Minibinder variants against a UPF0033 domain-containing protein

The target was a UPF0033 domain-containing protein from Bacillota.

Target sequence: MTKEVDARGQACPKPVIMTKNSLNEITDGTITTIVDNEVAKENVIKLVKSLGFNYKVDKSSDSEFYVHITKGDGEKEDAPATCPPNIFKDMTIVFGSDKLGQGSDELGKILVKGFIYSLTEAIPYPATLVFLNSGVNLTTEGSEVIEDLKKLEEQGVEILTCGTCLDFYGIEDKLKVGEVSNMYTIVEKIKNAANTVTF

Starting binder sequence: SPKKRAFKFLSRERELYVRVFFAESGEYSLKVEKGREMYPYALIPEEDVRELVEMVAEAEGLPELLEEFERWLRAVKQ

Here is the predicted structure of the unmutated complex.
């Protein structure tokens, strides 16, 4: 018996969820998921591969794809497939001070504000922002960038502020956005990102 | 008061990191890191984040991920 899952017109992550739920309703057999774009097609394929099932893809048009999935004897190859939106980059940006660049302190404070504002407008977002040394003044009470950083946090950007640095500056209870972090976690974020930029 | 708006689950053995942020909009932002791959979802409804976390927990054989997430979800909603 072949069951169809019509996921056309559905936004991420609905096509993947609908496909998984239909696969869970059967012990074995064939499911066909219909999607209307390449991104949805690739995400359904990632799900099927992660579950270890065989699949075939038929492209009917630029806006119509049939992903035929056979459940039964599968092998697991990958981690769970999820719908990856392209709004994030595996990038960590480190703010080592509350000024961007070297030279005039007043200009550097203006530039860091403009940079953080521009991050809110420049998709894809960096996955992680790290604040060290005087950079912790950017995530704490009185900072002019708190609202922009909150916009990034709402989108899922991970915002980490050095706890030792907060303690040194005597502002450990003044954090207004993100989370207090430690040097071990910060080193892991820096080392493990696909790209790390430090200011 | 320290209301934890972020849920975090780390398994170094599985190379798995799951983070969920409860946004002021009432929506959720989920990030799943598996090995060197990253799967982010910005501002999705509760039903979708719940399904995605369940999918991850099933695929990894980690029922504790789902148990901890559900506990956090109840707490963050009050």
């Amino acid at each position: 018996m072949t069951k169809e899952v019509d996921a056309r017109g559905q936004a991420c992550p609905k096509p993947v969820i609908m496909t998984k739920n239909s696969l869970n309703e059967i012990t074995d057999g064939t499911i066909t998921t219909i999607v209307d774009n390449e991104v949805a097609k690739e995400n359904v394929i990632k799900l099927v591969k992660s579950l270890g099932f065989n699949y075939k893809v038929d492209k009917s048009s630029d806006s119509e794809f049939y992903v035929h999935i056979t459940k039964g004897d599968g092998e697991k190859e990958d981690a769970p497939a999820t719908c990856p939106p392209n709004i994030f980059k595996d990038m960590t940006i480190v703010f080592g001070s509350d000024k961007l660049g070297q030279g005039s302190d007043e200009l550097g404070k203006i530039l860091v504000k403009g940079f953080i504002y521009s991050l809110t407008e420049a998709i894809p977002y960096p996955a992680t922002l790290v604040f060290l040394n005087s950079g912790v003044n950017l995530t704490t009470e009185g900072s002019e960038v708190i609202e922009d950083l909150k916009k990034l946090e709402e989108q899922g950007v991970e915002i980490l502020t050095c706890g030792t640095c907060l303690d040194f500056y005597g502002i450990e209870d003044k954090l207004k956005v993100g989370e207090v972090s430690n040097m071990y976690t910060i080193v892991e974020k820096i080392k493990n990102a696909a790209n790390t930029v430090t200011f | 008061s320290p209301k934890k708006r972020a849920f975090k689950f780390l398994s170094r053995e599985r190379e798995l990191y799951v983070r969920v942020f409860f946004a002021e909009s009432g929506e959720y932002s989920l990030k799943v890191e598996k090995g060197r791959e990253m799967y982010p979802y910005a501002l999705i409804p509760e039903e979708d984040v719940r399904e995605l976390v369940e999918m991850v927990a099933e695929a990894e054989g980690l029922p504790e991920l789902l148990e901890e997430f559900e506990r956090w979800l109840r707490a963050v909603k009050q």

All structures and binding outcomes here were predicted by computation, and none was measured.

The first mutant, F21→L/L43→Y, had far lower predicted affinity than the starting design. Binder F21, on strand 2, had rested against target E153 and E154, while binder L43, on strand 4, only grazed target E154 and Q155. The mutant could not be placed reliably on the target, so its contacts were unknown, and neither swap could be blamed alone.

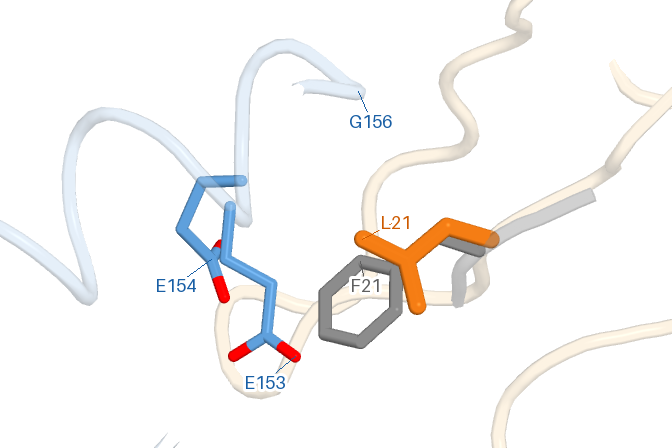
F21→L overlaid on the earlier design's pose, with the old side chain gray, the new one orange, and target E153, E154 and G156 blue. Each close-up shows one of several predicted models, with close polar atoms joined by dashes; a bond that most other predictions lack is treated as absent in the text.

P40→G, also made on the starting design, underperformed badly in silico. The strand 4 proline had lain against target P85 and F88, and with glycine no dependable binding arrangement emerged. Glycine removes the nonpolar ring and loosens the backbone, either of which may have mattered in this particular sequence.

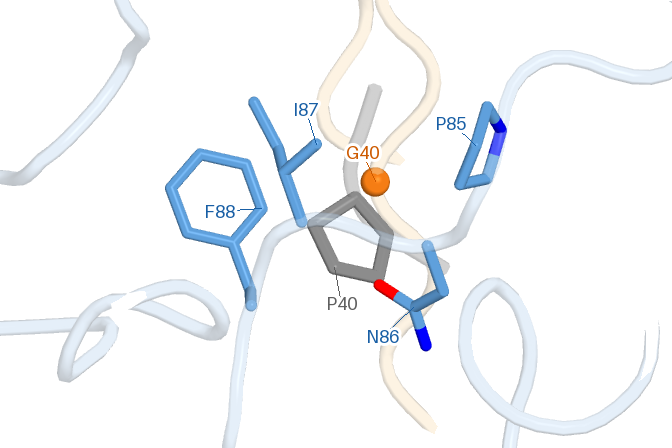
P40→G beside target P85, N86, I87 and F88.

F21→Y left predicted affinity about the same. Tyrosine kept the contacts with target E153 and E154 and added a hydrogen bond to E154, while binder R12 came to touch target Y184. The aromatic ring apparently sufficed with or without a hydroxyl. The starting design remained the current lead.

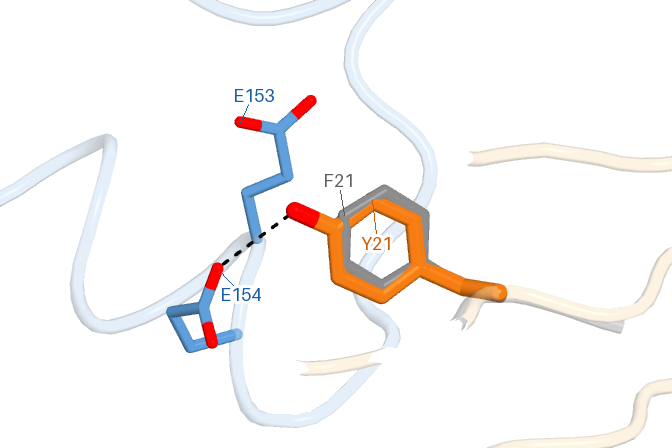
F21→Y with target E153 and E154.

A42→P gave a better predicted binder. On strand 4, alanine had touched target I87, whereas proline met target Q155. Binder K8 gained a salt bridge to target E158, and binder K31 traded its own bridge to E158 for a hydrogen bond to the backbone of target A127, also escaping the like charge of target K189. Proline may have stiffened the backbone and subtly adjusted the fit. This mutant became the current lead.

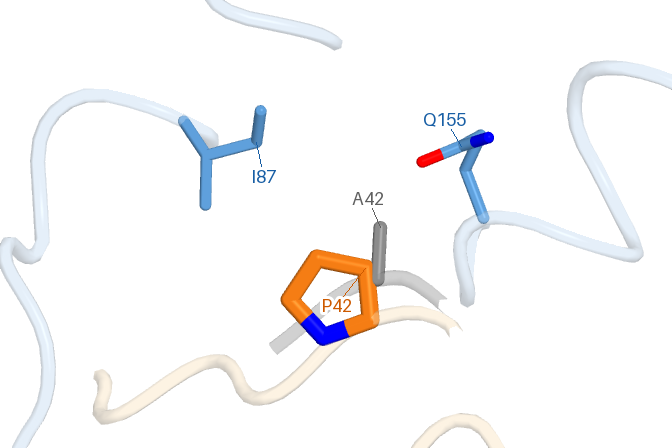
A42→P with target I87 and Q155.

E33→K/P40→G/E51→A outperformed the current lead in silico. Binder E33, on strand 3, had made no lasting contact, but lysine formed a salt bridge with target D90 and a hydrogen bond to the backbone of target N192. Binder A51 touched target I17 as the glutamate had, while G40 gave up most of the proline's contact with the target loop from P84 to F88.

The new charge pair was a plausible source of the gain, though it was never tested alone. Glycine at position 40, so costly earlier, was tolerated here, perhaps because binder P42 or K33 now steadied the region. All three swaps were carried forward.

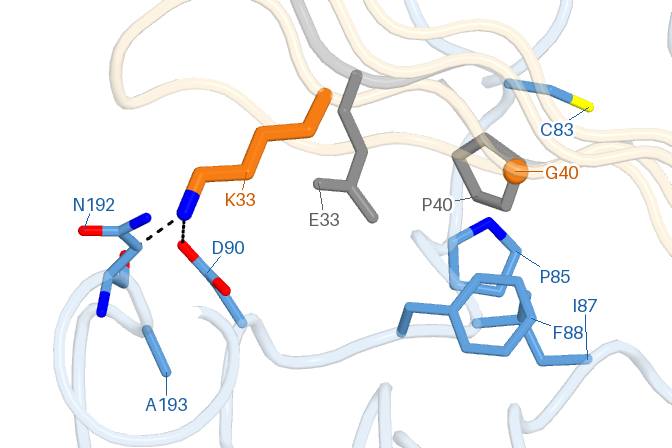
P40→G and E33→K with target C83, P85, I87, F88, D90, N192 and A193.

K8→E/F21→R/M38→W was a much poorer predicted binder than the current lead, and its modelled complex was too uncertain to read. Binder K8 had formed salt bridges with target E158 and E179, which would be expected to repel a glutamate. The mutant also lost the F21 ring and put a bulky tryptophan where binder M38 had fitted against target F88, D90 and A127. These effects could not be separated.

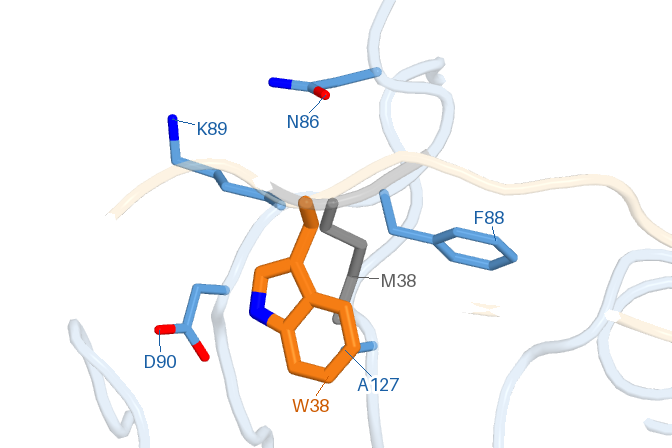
M38→W among target N86, F88, K89, D90 and A127.

With R12→Y/K31→L/P42→E, predicted affinity was far lower. Binder loop residue 12 exchanged its salt bridge to target E188 for a hydrogen bond. L31 stayed against target F88 but lost the lysine's polar links to target A127 and E158, and E42 kept target I87 but lost Q155. The bridge from binder R19 to target E179 also disappeared. Each swap made the binder more negative, which probably suited this acidic surface poorly.

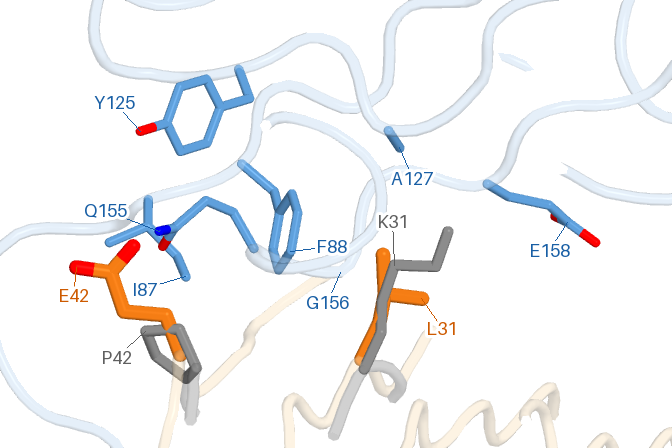
K31→L and P42→E with target I87, F88, Y125, A127, Q155, G156 and E158.

F21→K on its own underperformed by a wide margin in silico. Lysine still touched target E153 but no longer E154, and it formed no salt bridge with either. Binder S29 also lost its hydrogen bond to the backbone of target E154. Despite their charge, these glutamates seemed to serve as a surface for a flat ring to lie on.

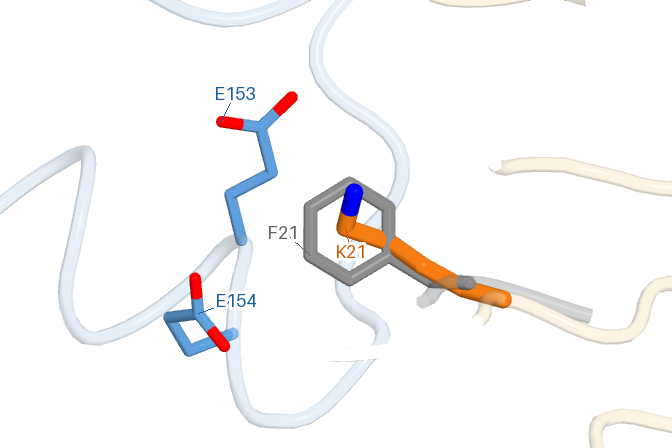
F21→K next to target E153 and E154.

F21→N/K31→N made a far poorer predicted binder. N21 hydrogen-bonded to the backbone of target E153 in place of the ring's broader contact. N31 remained against target F88 and bonded to the backbone of target G156, giving up A127 and E158. Binder R19 again lost its bridge to target E179. The new hydrogen bonds apparently could not make up for these losses.

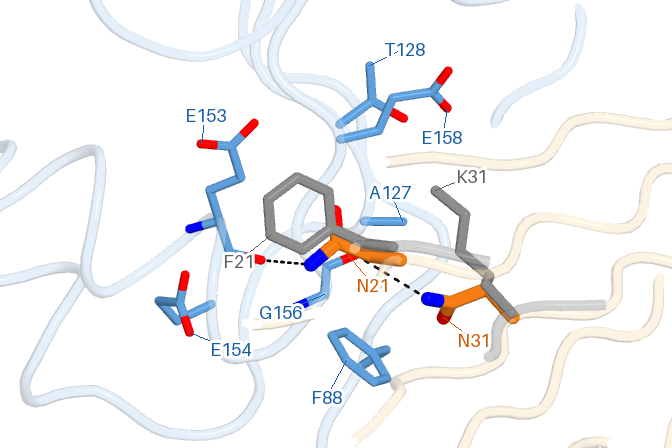
K31→N and F21→N with target F88, A127, T128, E153, E154, G156 and E158.

M38→N performed on a par with the current lead in silico and was not kept. The strand 4 methionine had spanned target F88, D90 and A127, whereas asparagine contacted only D90, to which it hydrogen-bonded. Either that bond offset the lost nonpolar contact or the methionine had contributed little.

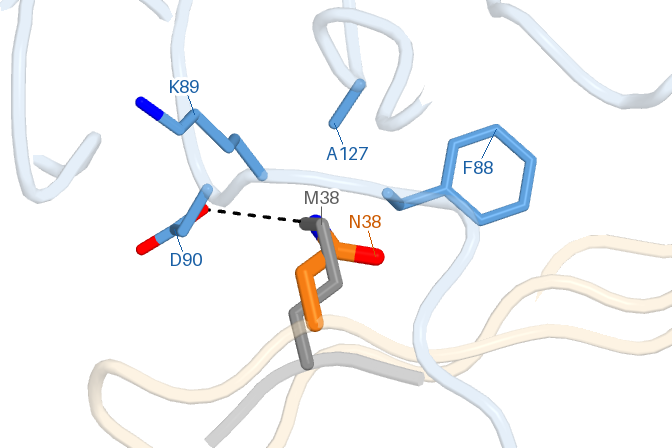
M38→N near target F88, K89, D90 and A127.

Predicted affinity was essentially unchanged by Y41→W. Tyrosine, on strand 4, had sat against target C12, P13 and C83. Tryptophan kept P13 and C83 and met target T82 instead of C12. The site seemed to accept a larger ring without rewarding it, and Y41 stayed.

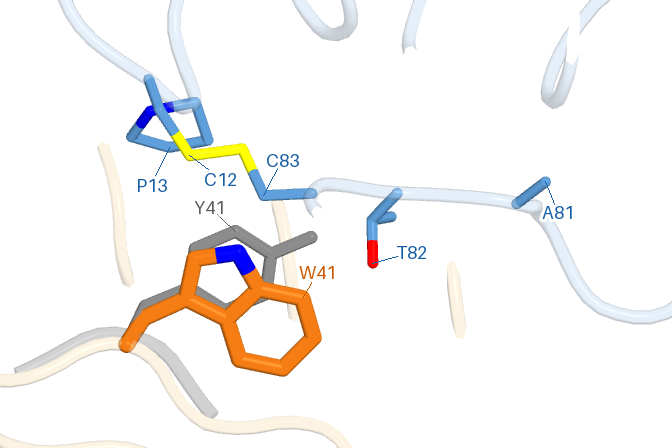
Y41→W with target C12, P13, A81, T82 and C83.

K8→Y/R19→A/Y39→T strongly underperformed the current lead in silico. Y8, on strand 1, still contacted target E158 and E179 and hydrogen-bonded to the latter, but the lysine's salt bridges were gone. On strand 2, A19 lost the arginine's bridge to target E179 and its hydrogen bond to the backbone of target G156, and it hardly reached E158. Binder position 39 was marginal before and after. Removing positive charge from this acidic patch was the likeliest cause.

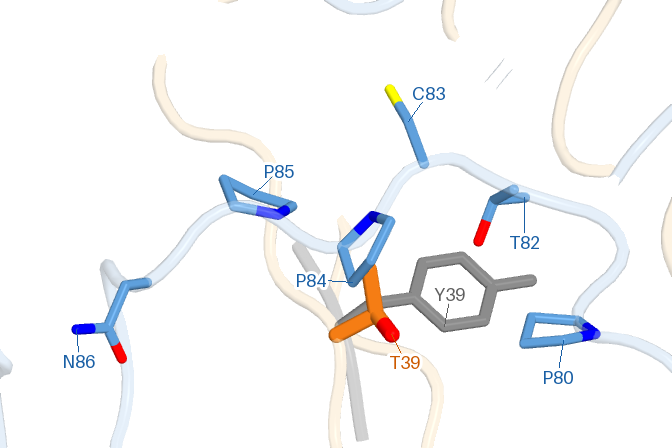
Y39→T with target P80, T82, C83, P84, P85 and N86.

R19→V/Y39→T had lower predicted affinity than the current lead. Valine preserved contact with target E158 but could not replace the arginine's polar bonds to target G156 and E179, while T39 settled against target T82. The drop was smaller than in the preceding mutant, possibly because binder K8 remained or because valine filled more space than alanine.

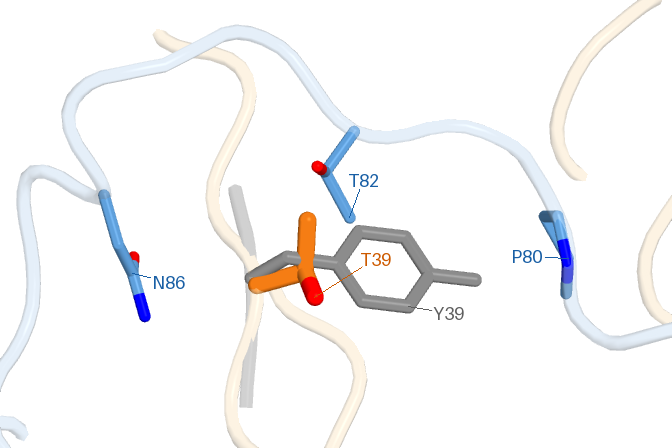
Y39→T beside target P80, T82 and N86.

Y17→F/F21→L/K33→R was a much poorer predicted binder. Without its hydroxyl, binder residue 17 on strand 2 lost both its hydrogen bond and its contact with target E158. L21 reached target E153 but not E154, while R33 preserved the lysine's bonds to target D90 and N192. That pointed to positions 17 and 21 without distinguishing them, and it matched the poor showing of the other mutants lacking an aromatic residue 21.

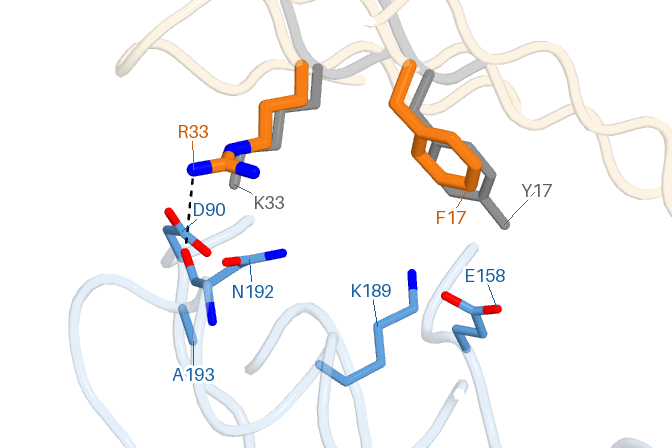
K33→R and Y17→F with target D90, E158, K189, N192 and A193.

V56→I made no appreciable difference to predicted affinity. In this background, neither side chain at this binder helix position had a persistent contact with the target, so the extra carbon presumably had little to act on. The current lead was retained.

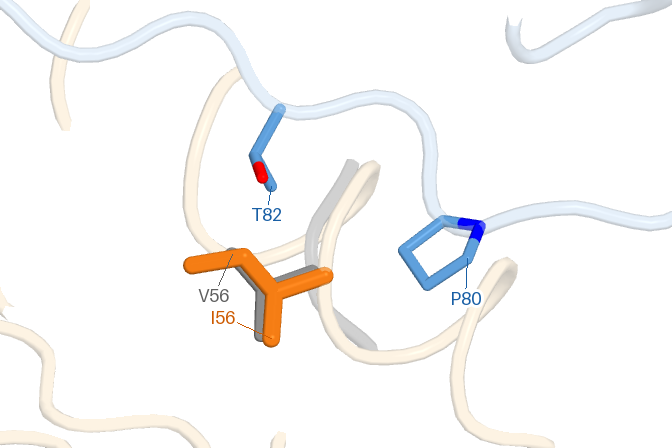
V56→I with target P80 and T82.

For Y28→F/K31→M, predicted affinity was higher, and the mutant became the current lead. Both positions lay on binder strand 3, where residue 28 made no regular target contact in either form. M31 kept the contact with target F88 while losing the lysine's salt bridge to target E158 and hydrogen bond to target A127. Binder S29 gained contact with target Q155.

The contacts did not clearly explain the gain. Methionine may be easier to bury beside F88 than a charged lysine, but F28 could also have helped. The earlier leucine and asparagine at position 31 had come with other swaps, so they offered no clean comparison.

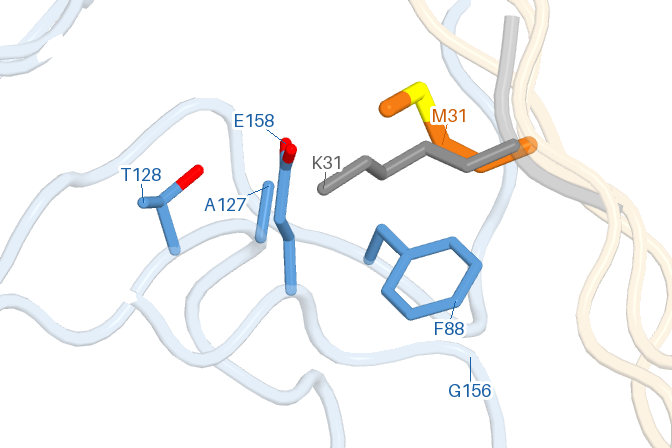
K31→M among target F88, A127, T128, G156 and E158.

L43→Q underperformed the current lead in silico and was dropped. Leucine had only brushed target E154 and Q155, and glutamine only brushed Q155. Elsewhere, binder S29 lost its hold on those residues and binder E47 lost its salt bridge to target K14, although binder R5 gained one to target E154. The leucine may therefore have mattered indirectly, by positioning its neighbours.

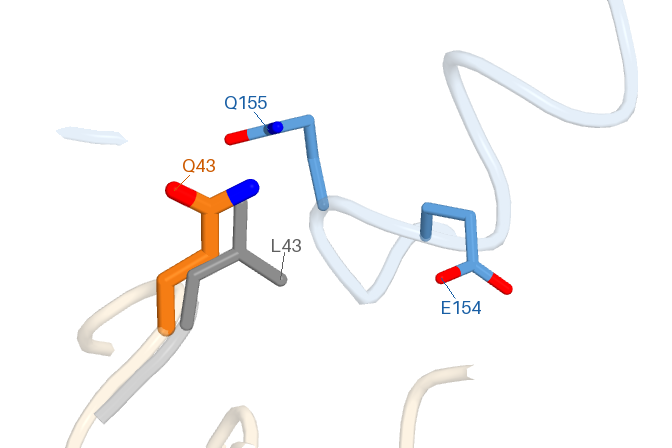
L43→Q near target E154 and Q155.

The best design overall was the starting binder with Y28→F/K31→M/E33→K/P40→G/A42→P/E51→A. Its predicted affinity was far higher than that of the start, and its interface was modelled with confidence.

Final binder sequence: SPKKRAFKFLSRERELYVRVFFAESGEFSLMVKKGREMYGYPLIPEEDVRALVEMVAEAEGLPELLEEFERWLRAVKQ

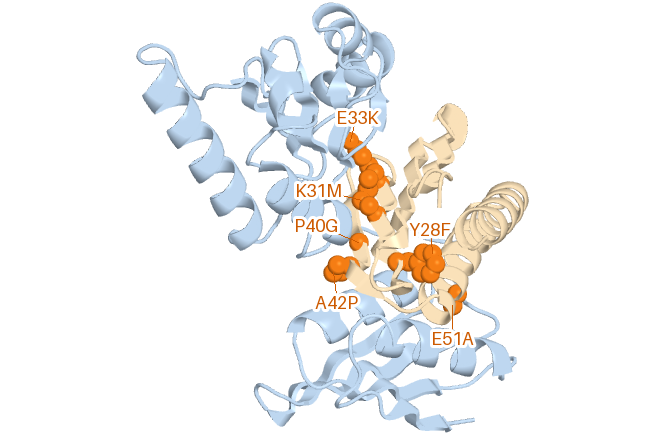
The whole final complex, with the target pale blue, the binder pale orange, and side chains that differ from the start as orange spheres.

Against this target, the predictions favored positive binder side chains facing acidic residues: K8 and R19 at target E179, R12 at target E188, and K33 at target D90, with binder Y17 hydrogen-bonding to target E158. That evidence came from combined swaps. Target E153 and E154 were an exception, preferring phenylalanine or tyrosine at binder position 21 over lysine.

Around target I87, F88 and Q155, the favored combination was binder M31 and P42, with leucine at 43. Either tyrosine or tryptophan served at binder position 41 against target P13. The binder helix completed the modelled interface, with E47 and D48 paired to target K14, E58 to target K20, and nonpolar A51, L52 and M55 covering target I17, P13 and V16, though none of these was varied alone. Binder positions 38 and 56 tolerated asparagine and isoleucine, respectively.

The predictions argued against a nonaromatic residue at binder position 21, stripping positive charge from 8, 12 or 19, and a polar glutamine at 43. They also cautioned against judging a swap apart from its background, since glycine at 40 was very costly in the starting sequence yet present in the best design.